The binder covers a surface of a bacterial phage tail protein made of strands, the loops beside them and a short stretch of helix. Nonpolar side chains lie there among a few charges and exposed backbone groups. Every structure and binding effect described here is computed, and none has been measured.

Target: MAAPDIVKGAYLDVLLGDGADPEVFTAICGLTARNLTEQVNTNDVFVPDCDDPELVPVRRLVPTGQQWDISGEGLLNLANRATVRAAKGVTKNYRFVIGRPAGSIVGAGYYEGPAMLTNLQIGGTAGNGEFATTNLTIASDGAWTWTDAA

Starting binder: QVQLVETGGGLVQTGGSLRLSCKASGRTSRLSVMGWFRQAPGKERDFVAKIRLRDDSTTYADSVKGRFTISRDNASNMVYLLMNNLKPEDTAVYYCAASILDIKYGYLERFYFYWGQGTQVTVSS

Backbone model:
Amino acid sequence: MAAPDIVKGAYLDVLLGDGADPEVFTAICGLTARNLTEQVNTNDVFVPDCDDPELVPVRRLVPTGQQWDISGEGLLNLANRATVRAAKGVTKNYRFVIGRPAGSIVGAGYYEGPAMLTNLQIGGTAGNGEFATTNLTIASDGAWTWTDAA
Amino acid sequence: QVQLVETGGGLVQTGGSLRLSCKASGRTSRLSVMGWFRQAPGKERDFVAKIRLRDDSTTYADSVKGRFTISRDNASNMVYLLMNNLKPEDTAVYYCAASILDIKYGYLERFYFYWGQGTQVTVSS
Repeated sequence: MAAPDIVKGAYLDVLLGDGADPEVFTAICGLTARNLTEQVNTNDVFVPDCDDPELVPVRRLVPTGQQWDISGEGLLNLANRATVRAAKGVTKNYRFVIGRPAGSIVGAGYYEGPAMLTNLQIGGTAGNGEFATTNLTIASDGAWTWTDAA
Repeated sequence: QVQLVETGGGLVQTGGSLRLSCKASGRTSRLSVMGWFRQAPGKERDFVAKIRLRDDSTTYADSVKGRFTISRDNASNMVYLLMNNLKPEDTAVYYCAASILDIKYGYLERFYFYWGQGTQVTVSS
């Protein structure tokens, strides 16, 4: 039986586009956790049976929308702070990269689409040598697509 | 798919020069950047240089600035690394790498999706 093909979390990256033509993307450095959520929203539908309306209906799902969301948390990186702050509340192009170590491109690539940085948190605790932290939330503002490296 | 093939490695004395070549073939129209990494025995693979295919802008590792030059021939899908004033610490397997990502700070290997087999460069004293 074949071993699973698993990639380290260090190979996930969040990139922010500069809006240029052609566009240049910059990694948001300092994040230690990076998550992408793809979601299909649905409504439940329960349709009675025409031949026996007293039967208990079973659930059918109707898709109603799609969304992509990125959450990131990590250490505050002062080198990119102004760029990240300027993106808050502004629709920009983002990429979520799934990289691979050298020698394989199977499953590598990136999601890309318009999104808005909707939440940016900066935190810290005085007095014990801890570094300042950051948390961010990026919500899709349009359709996202996957580009396969393979 | 993209295939990368390196040539030009070999044995050279300290202070010498070599020119590495990398031929890209296949679906190369999607490529945004090409570059070179190297791996000395027992060490991690390190960034050497990159060139953006859109505008030929270049980036170098500090350890090779002023000694190495990356260039390309747009018509032939060739990328070159001219290595001058070679030192024993430059001894490594040199890898050509390429990506479909146009990344400003693309000096980390995880941003490169395509890799060659490597060519050995040995600098003797």

The binder is a nanobody, numbered sequentially rather than by an antibody scheme, with three recognition loops, CDR1 to CDR3. All mutations are in the binder, and each variant is compared with the current lead, initially the starting design.

What happens when CDR3 takes aspartate 102 to methionine, lysine 104 to glutamate and tyrosine 114 to isoleucine?

Prediction: The variant comes out behind, with no reliable placement on the target. In the lead, positions 102 and 104 form backbone hydrogen bonds with the target's Phe25, while Tyr114 touches the target's Ile105 and bonds to its Ala149 backbone. Isoleucine lacks a hydroxyl for that bond, which may contribute.

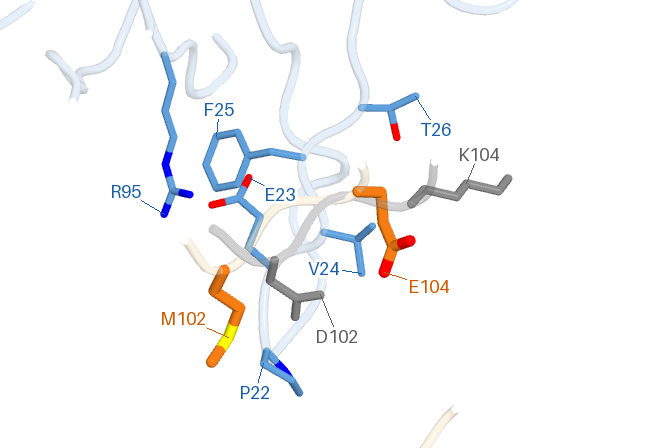
Aspartate 102 to methionine and lysine 104 to glutamate near the target's Phe25 and Thr26, with old side chains gray, new ones orange and target residues blue. In every panel, a dashed line is a polar contact in that particular model; the text goes by what most predictions agree on, which may be fewer bonds.

How about aspartate 102 to tryptophan, isoleucine 103 to methionine and lysine 104 to serine?

Prediction: This variant is less likely to bind, by the model, and its position is uncertain. Ile103 rests on the target's Leu15 in the lead, between the two backbone bonds. Replacing three consecutive side chains could reshape this stretch.

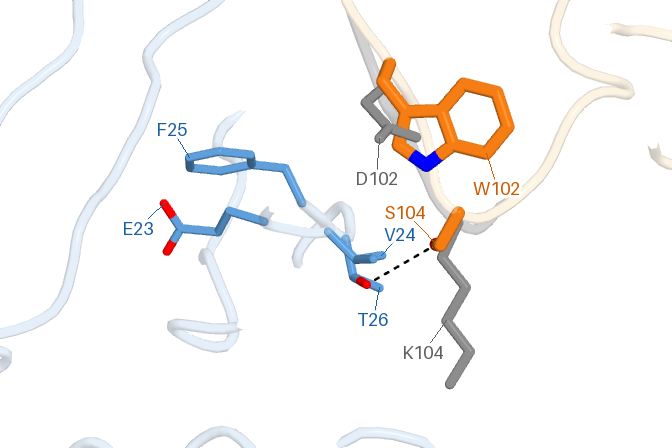
Aspartate 102 to tryptophan and lysine 104 to serine beside the target's Val24, Phe25 and Thr26.

What follows from arginine 30 to histidine in CDR1, with tyrosine 105 to arginine and glutamate 109 to asparagine in CDR3?

Prediction: Predicted affinity falls, and no dependable pose emerges. The mutations replace an arginine bonded to the target's Asp148 backbone, a ring lying on its Thr26 and a glutamate grazing its Tyr11 and Ala102. Their effects cannot be separated.

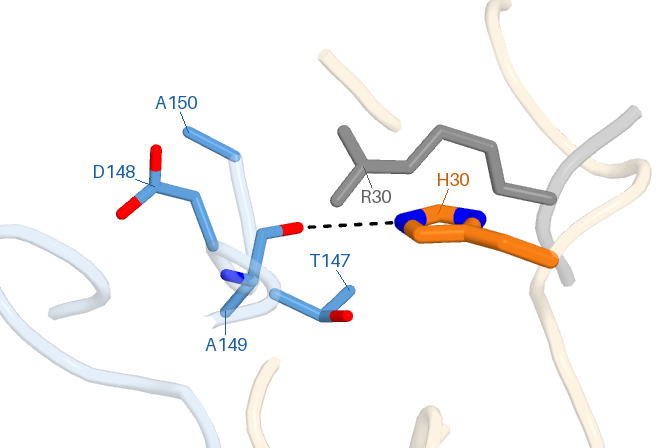
Arginine 30 to histidine near the target's Asp148 and Ala149.

How does CDR3 fare with leucine 101 to asparagine and tyrosine 114 to aspartate?

Prediction: The pair is predicted to be harmful, leaving the pose unresolved. Leu101 covers the target's Val97 and Tyr110 in the lead, and Tyr114 its Ile105. Both replacements are short and polar, so they may give up nonpolar contact without compensation.

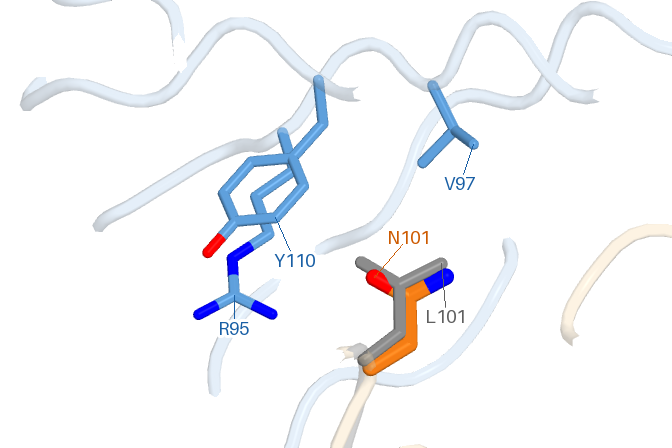
Leucine 101 to asparagine, overlaid on the lead's pose, near the target's Arg95, Val97 and Tyr110.

What comes of arginine 54 to lysine in CDR2 and phenylalanine 113 to aspartate in CDR3?

Prediction: They are predicted to weaken binding, and the placement is doubtful. In the lead, Arg54 touches and hydrogen bonds to the target's Pro22, while Phe113 lies on its Val97, Gly109 and Ala149. Lysine keeps the charge, but aspartate would probably be costly to bury on that nonpolar patch.

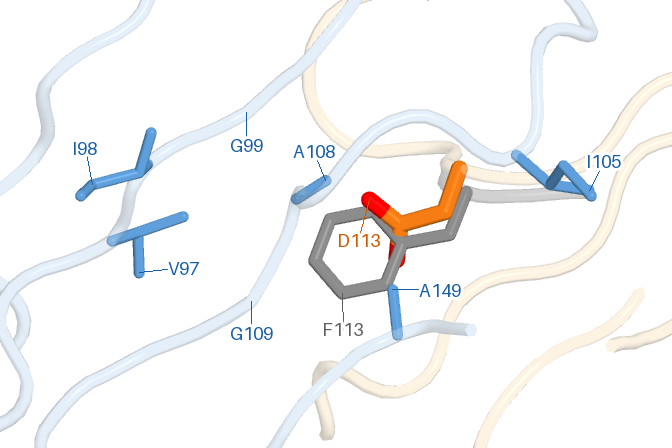
Phenylalanine 113 to aspartate among the target's Val97, Gly109 and Ala149.

What about arginine 30 to threonine, leucine 101 to glutamine and phenylalanine 113 to tryptophan?

Prediction: Predicted affinity rises sharply, and this becomes the current lead. Tryptophan keeps phenylalanine's contacts and extends to the target's Ile105, Ala108 and Tyr110. Position 30 trades its bond to the target's Asp148 for one from its own backbone to the target's Arg95. Position 101 moves from the target's Val97 and Tyr110 to its Leu15.

The whole pose shifts. The binder's Ser32 now touches the target's Val24 and bonds to its Phe25 backbone, and the binder's Arg54 swaps its hydrogen bond for a salt bridge with the target's Asp18. The binder's Ile103 and Lys104 lose their contacts. The larger ring plausibly helps, but the three mutations share the credit.

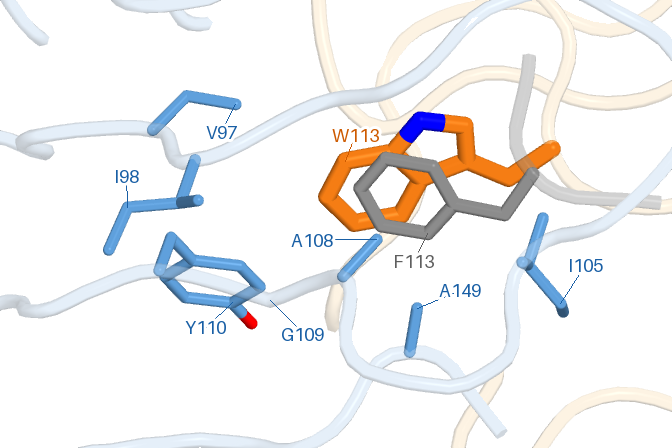
Phenylalanine 113 to tryptophan among the target's Val97, Ile105, Ala108 and Tyr110.

Where do arginine 27 to serine, serine 32 to histidine, glutamine 101 to tyrosine and arginine 110 to phenylalanine take this design?

Prediction: It comes out far behind, without a trustworthy pose. Arg27 only brushes the target's Thr147, but rings replace three engaged residues: Ser32, Gln101 and Arg110, the last lying on the target's Tyr11 and Ala102. Crowding is one possible cause.

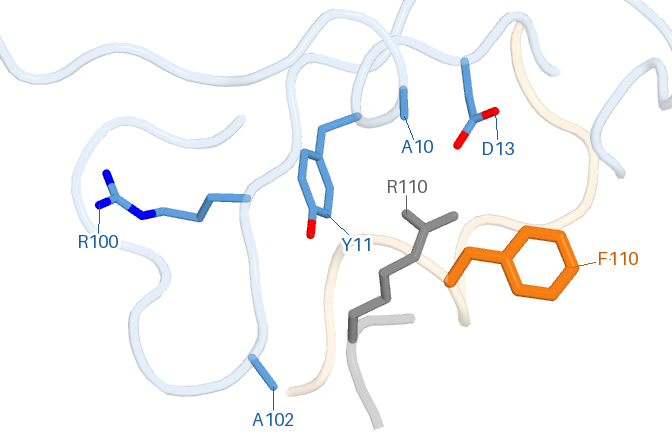
Arginine 110 to phenylalanine, overlaid on the lead's pose, near the target's Tyr11, Asp13 and Ala102.

What is the effect of serine 32 to isoleucine, aspartate 102 to asparagine and phenylalanine 111 to threonine?

Prediction: The variant is much less likely to bind, by the model, which cannot place it with confidence. Phe111 hardly reaches the target's Asp13, whereas Ser32 and Asp102 both bond to its Phe25. Isoleucine, like histidine, is bulkier than serine and may spoil that approach.

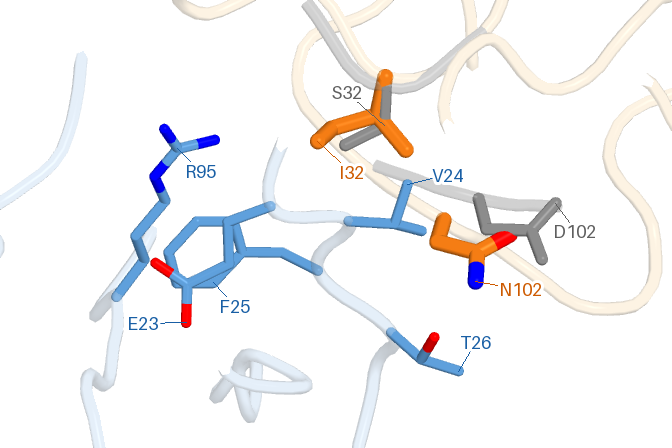
Serine 32 to isoleucine and aspartate 102 to asparagine, overlaid on the lead's pose, beside the target's Val24 and Phe25.

And threonine 30 to lysine, leucine 53 to tryptophan and tryptophan 113 to phenylalanine?

Prediction: These are predicted to be very harmful, and the pose becomes uncertain. Leu53 merely skims the target's Pro22, but Thr30 and Trp113 both carry contacts. The smaller ring at 113 probably covers less of the nonpolar patch.

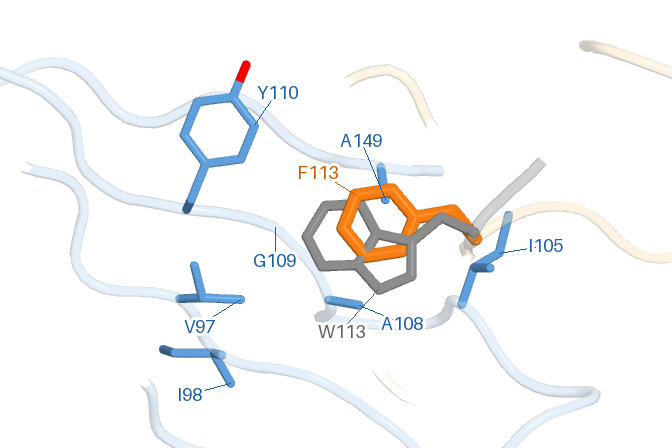
Tryptophan 113 to phenylalanine near the target's Val97, Ile105 and Tyr110.

How does CDR2 respond to arginine 52 to asparagine and leucine 53 to arginine?

Prediction: The variant comes out ahead and becomes the current lead. Asn52 keeps arginine's contact with the target's Val24, while Arg53 settles against its Pro22, which leucine only skimmed. Moving the long, charged side chain one place along may improve the fit.

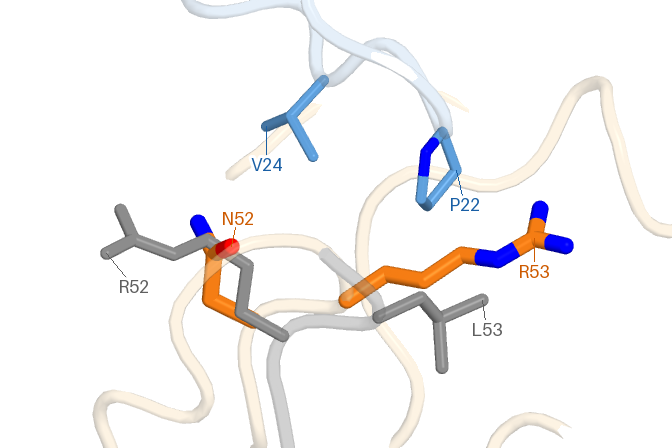
Arginine 52 to asparagine and leucine 53 to arginine beside the target's Pro22 and Val24.

What happens with aspartate 56 to glycine in CDR2, plus lysine 104 to glutamine, glycine 106 to proline and tyrosine 107 to isoleucine in CDR3?

Prediction: They are predicted to strengthen binding, and all four are carried forward. None of these positions touches the target consistently before or after, and the binder's Arg53 even loosens from the target's Pro22, so contacts do not explain the gain. Proline might stiffen CDR3 in a useful shape.

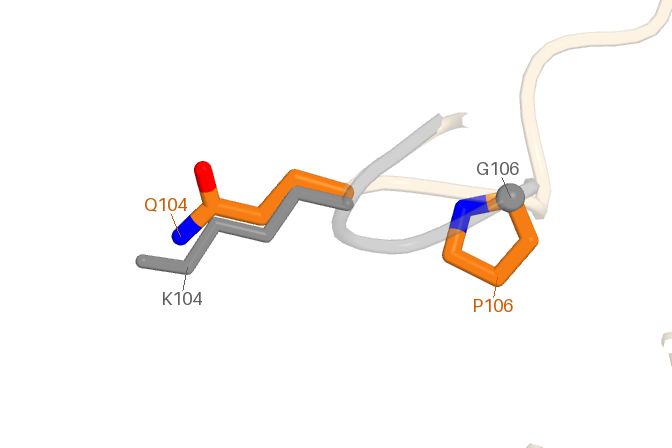
Lysine 104 to glutamine and glycine 106 to proline, with no target residue close enough to draw.

What about leucine 31 to glycine in CDR1 and glutamate 109 to tyrosine in CDR3?

Prediction: Predicted affinity falls steeply. Position 31 loses its faint touch on the target's Glu23, and position 109 still only grazes its Ala102. The binder's Arg53 and Ile100 gain packing, but its Thr30 loses the bond to the target's Arg95. A flexible glycine next door may loosen that anchor.

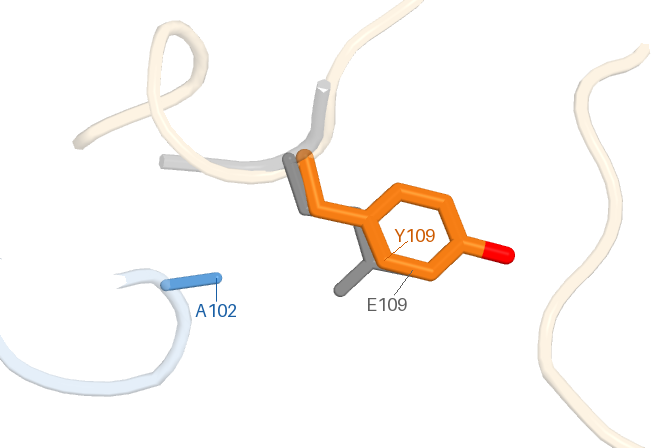
Glutamate 109 to tyrosine near the target's Ala102.

What results from arginine 27 to leucine, arginine 53 to tyrosine and tyrosine 114 to phenylalanine?

Prediction: The set is predicted to weaken binding greatly. Position 27 slips away from the target's Thr147, and position 53 remains marginal. Phe114 still touches the target's Ile105 but loses both the packing and the hydrogen bond with its Ala149, making the missing hydroxyl a likely contributor.

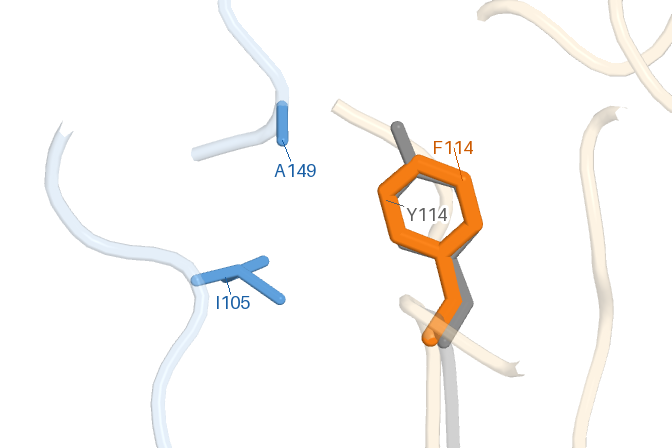
Tyrosine 114 to phenylalanine beside the target's Ile105 and Ala149.

How do asparagine 52 to alanine and arginine 110 to valine compare?

Prediction: This variant lands far behind in the prediction. Ala52 no longer holds the target's Val24, and Val110 keeps the target's Tyr11 and Pro101 but misses its Ala102. The binder's Arg53 regains the target's Pro22, while its Trp113 loses the target's Ala108. Both replacements may simply be too short.

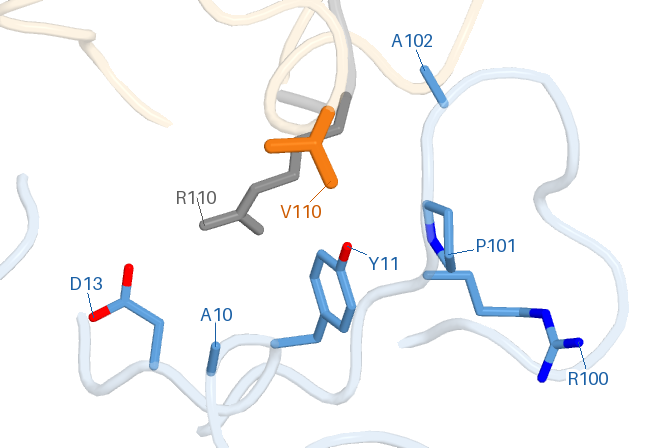
Arginine 110 to valine near the target's Tyr11, Pro101 and Ala102.

What of threonine 30 to tryptophan, aspartate 102 to leucine, arginine 110 to valine and tryptophan 113 to phenylalanine?

Prediction: The variant is far less likely to bind, by the model, and has no credible pose. Both residues whose backbones bond to the target's Arg95 and Phe25 change, and two large contact residues shrink. Any of these could contribute.

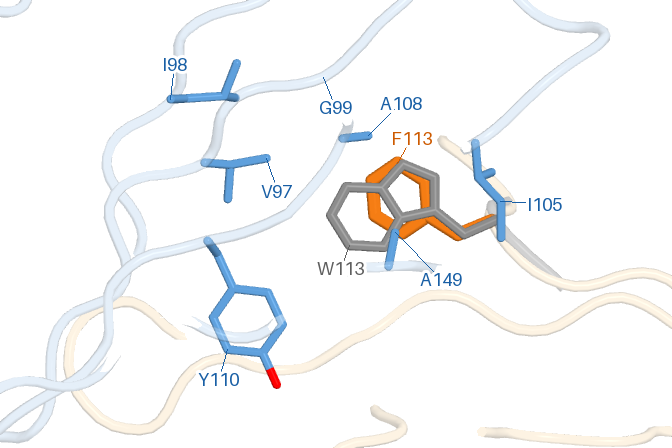
Tryptophan 113 to phenylalanine, overlaid on the lead's pose, near the target's Val97, Ile105 and Tyr110.

The best design is therefore the current lead, which has a confidently modelled interface and comes out far ahead of the start in the prediction. It carries Thr30, Asn52, Arg53, Gly56, Gln101, Gln104, Pro106, Ile107 and Trp113.

Final binder: QVQLVETGGGLVQTGGSLRLSCKASGRTSTLSVMGWFRQAPGKERDFVAKINRRDGSTTYADSVKGRFTISRDNASNMVYLLMNNLKPEDTAVYYCAASIQDIQYPILERFYWYWGQGTQVTVSS

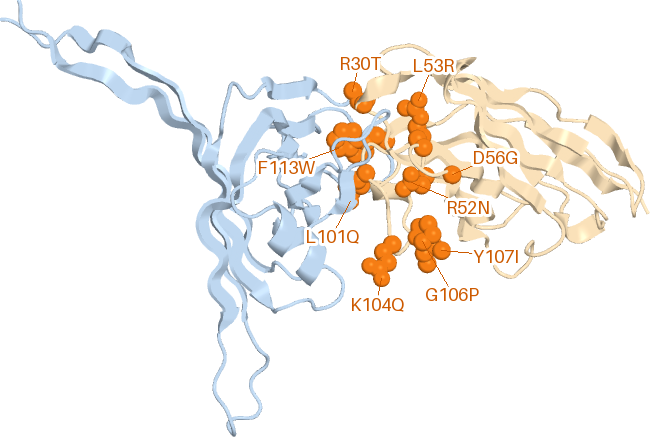
The final complex, with the target pale blue, the binder pale orange and side chains that differ from the start as orange spheres.

Since mutations always come in groups, single-position preferences remain inferences. The predictions favor a large aromatic at binder position 113, spanning the target's patch around Val97, Ile105 and Tyr110, and a tyrosine at 114 bonding to the target's Ala149 backbone. They favor a small serine at 32 and the retained Asp102, both bonding to the target's Phe25, with the backbones of Thr30 and Ile100 meeting its Arg95. Around these, the binder's Asn52 covers the target's Val24, Arg54 pairs with its Asp18, Gln101 rests on its Leu15, and the long Arg110 reaches its Tyr11, Pro101 and Ala102. The predictions argue against bulk at binder positions 30 and 32, glycine at 31, shortening 52 and 110 together, a smaller or charged residue at 113, and losing the hydroxyl at 114.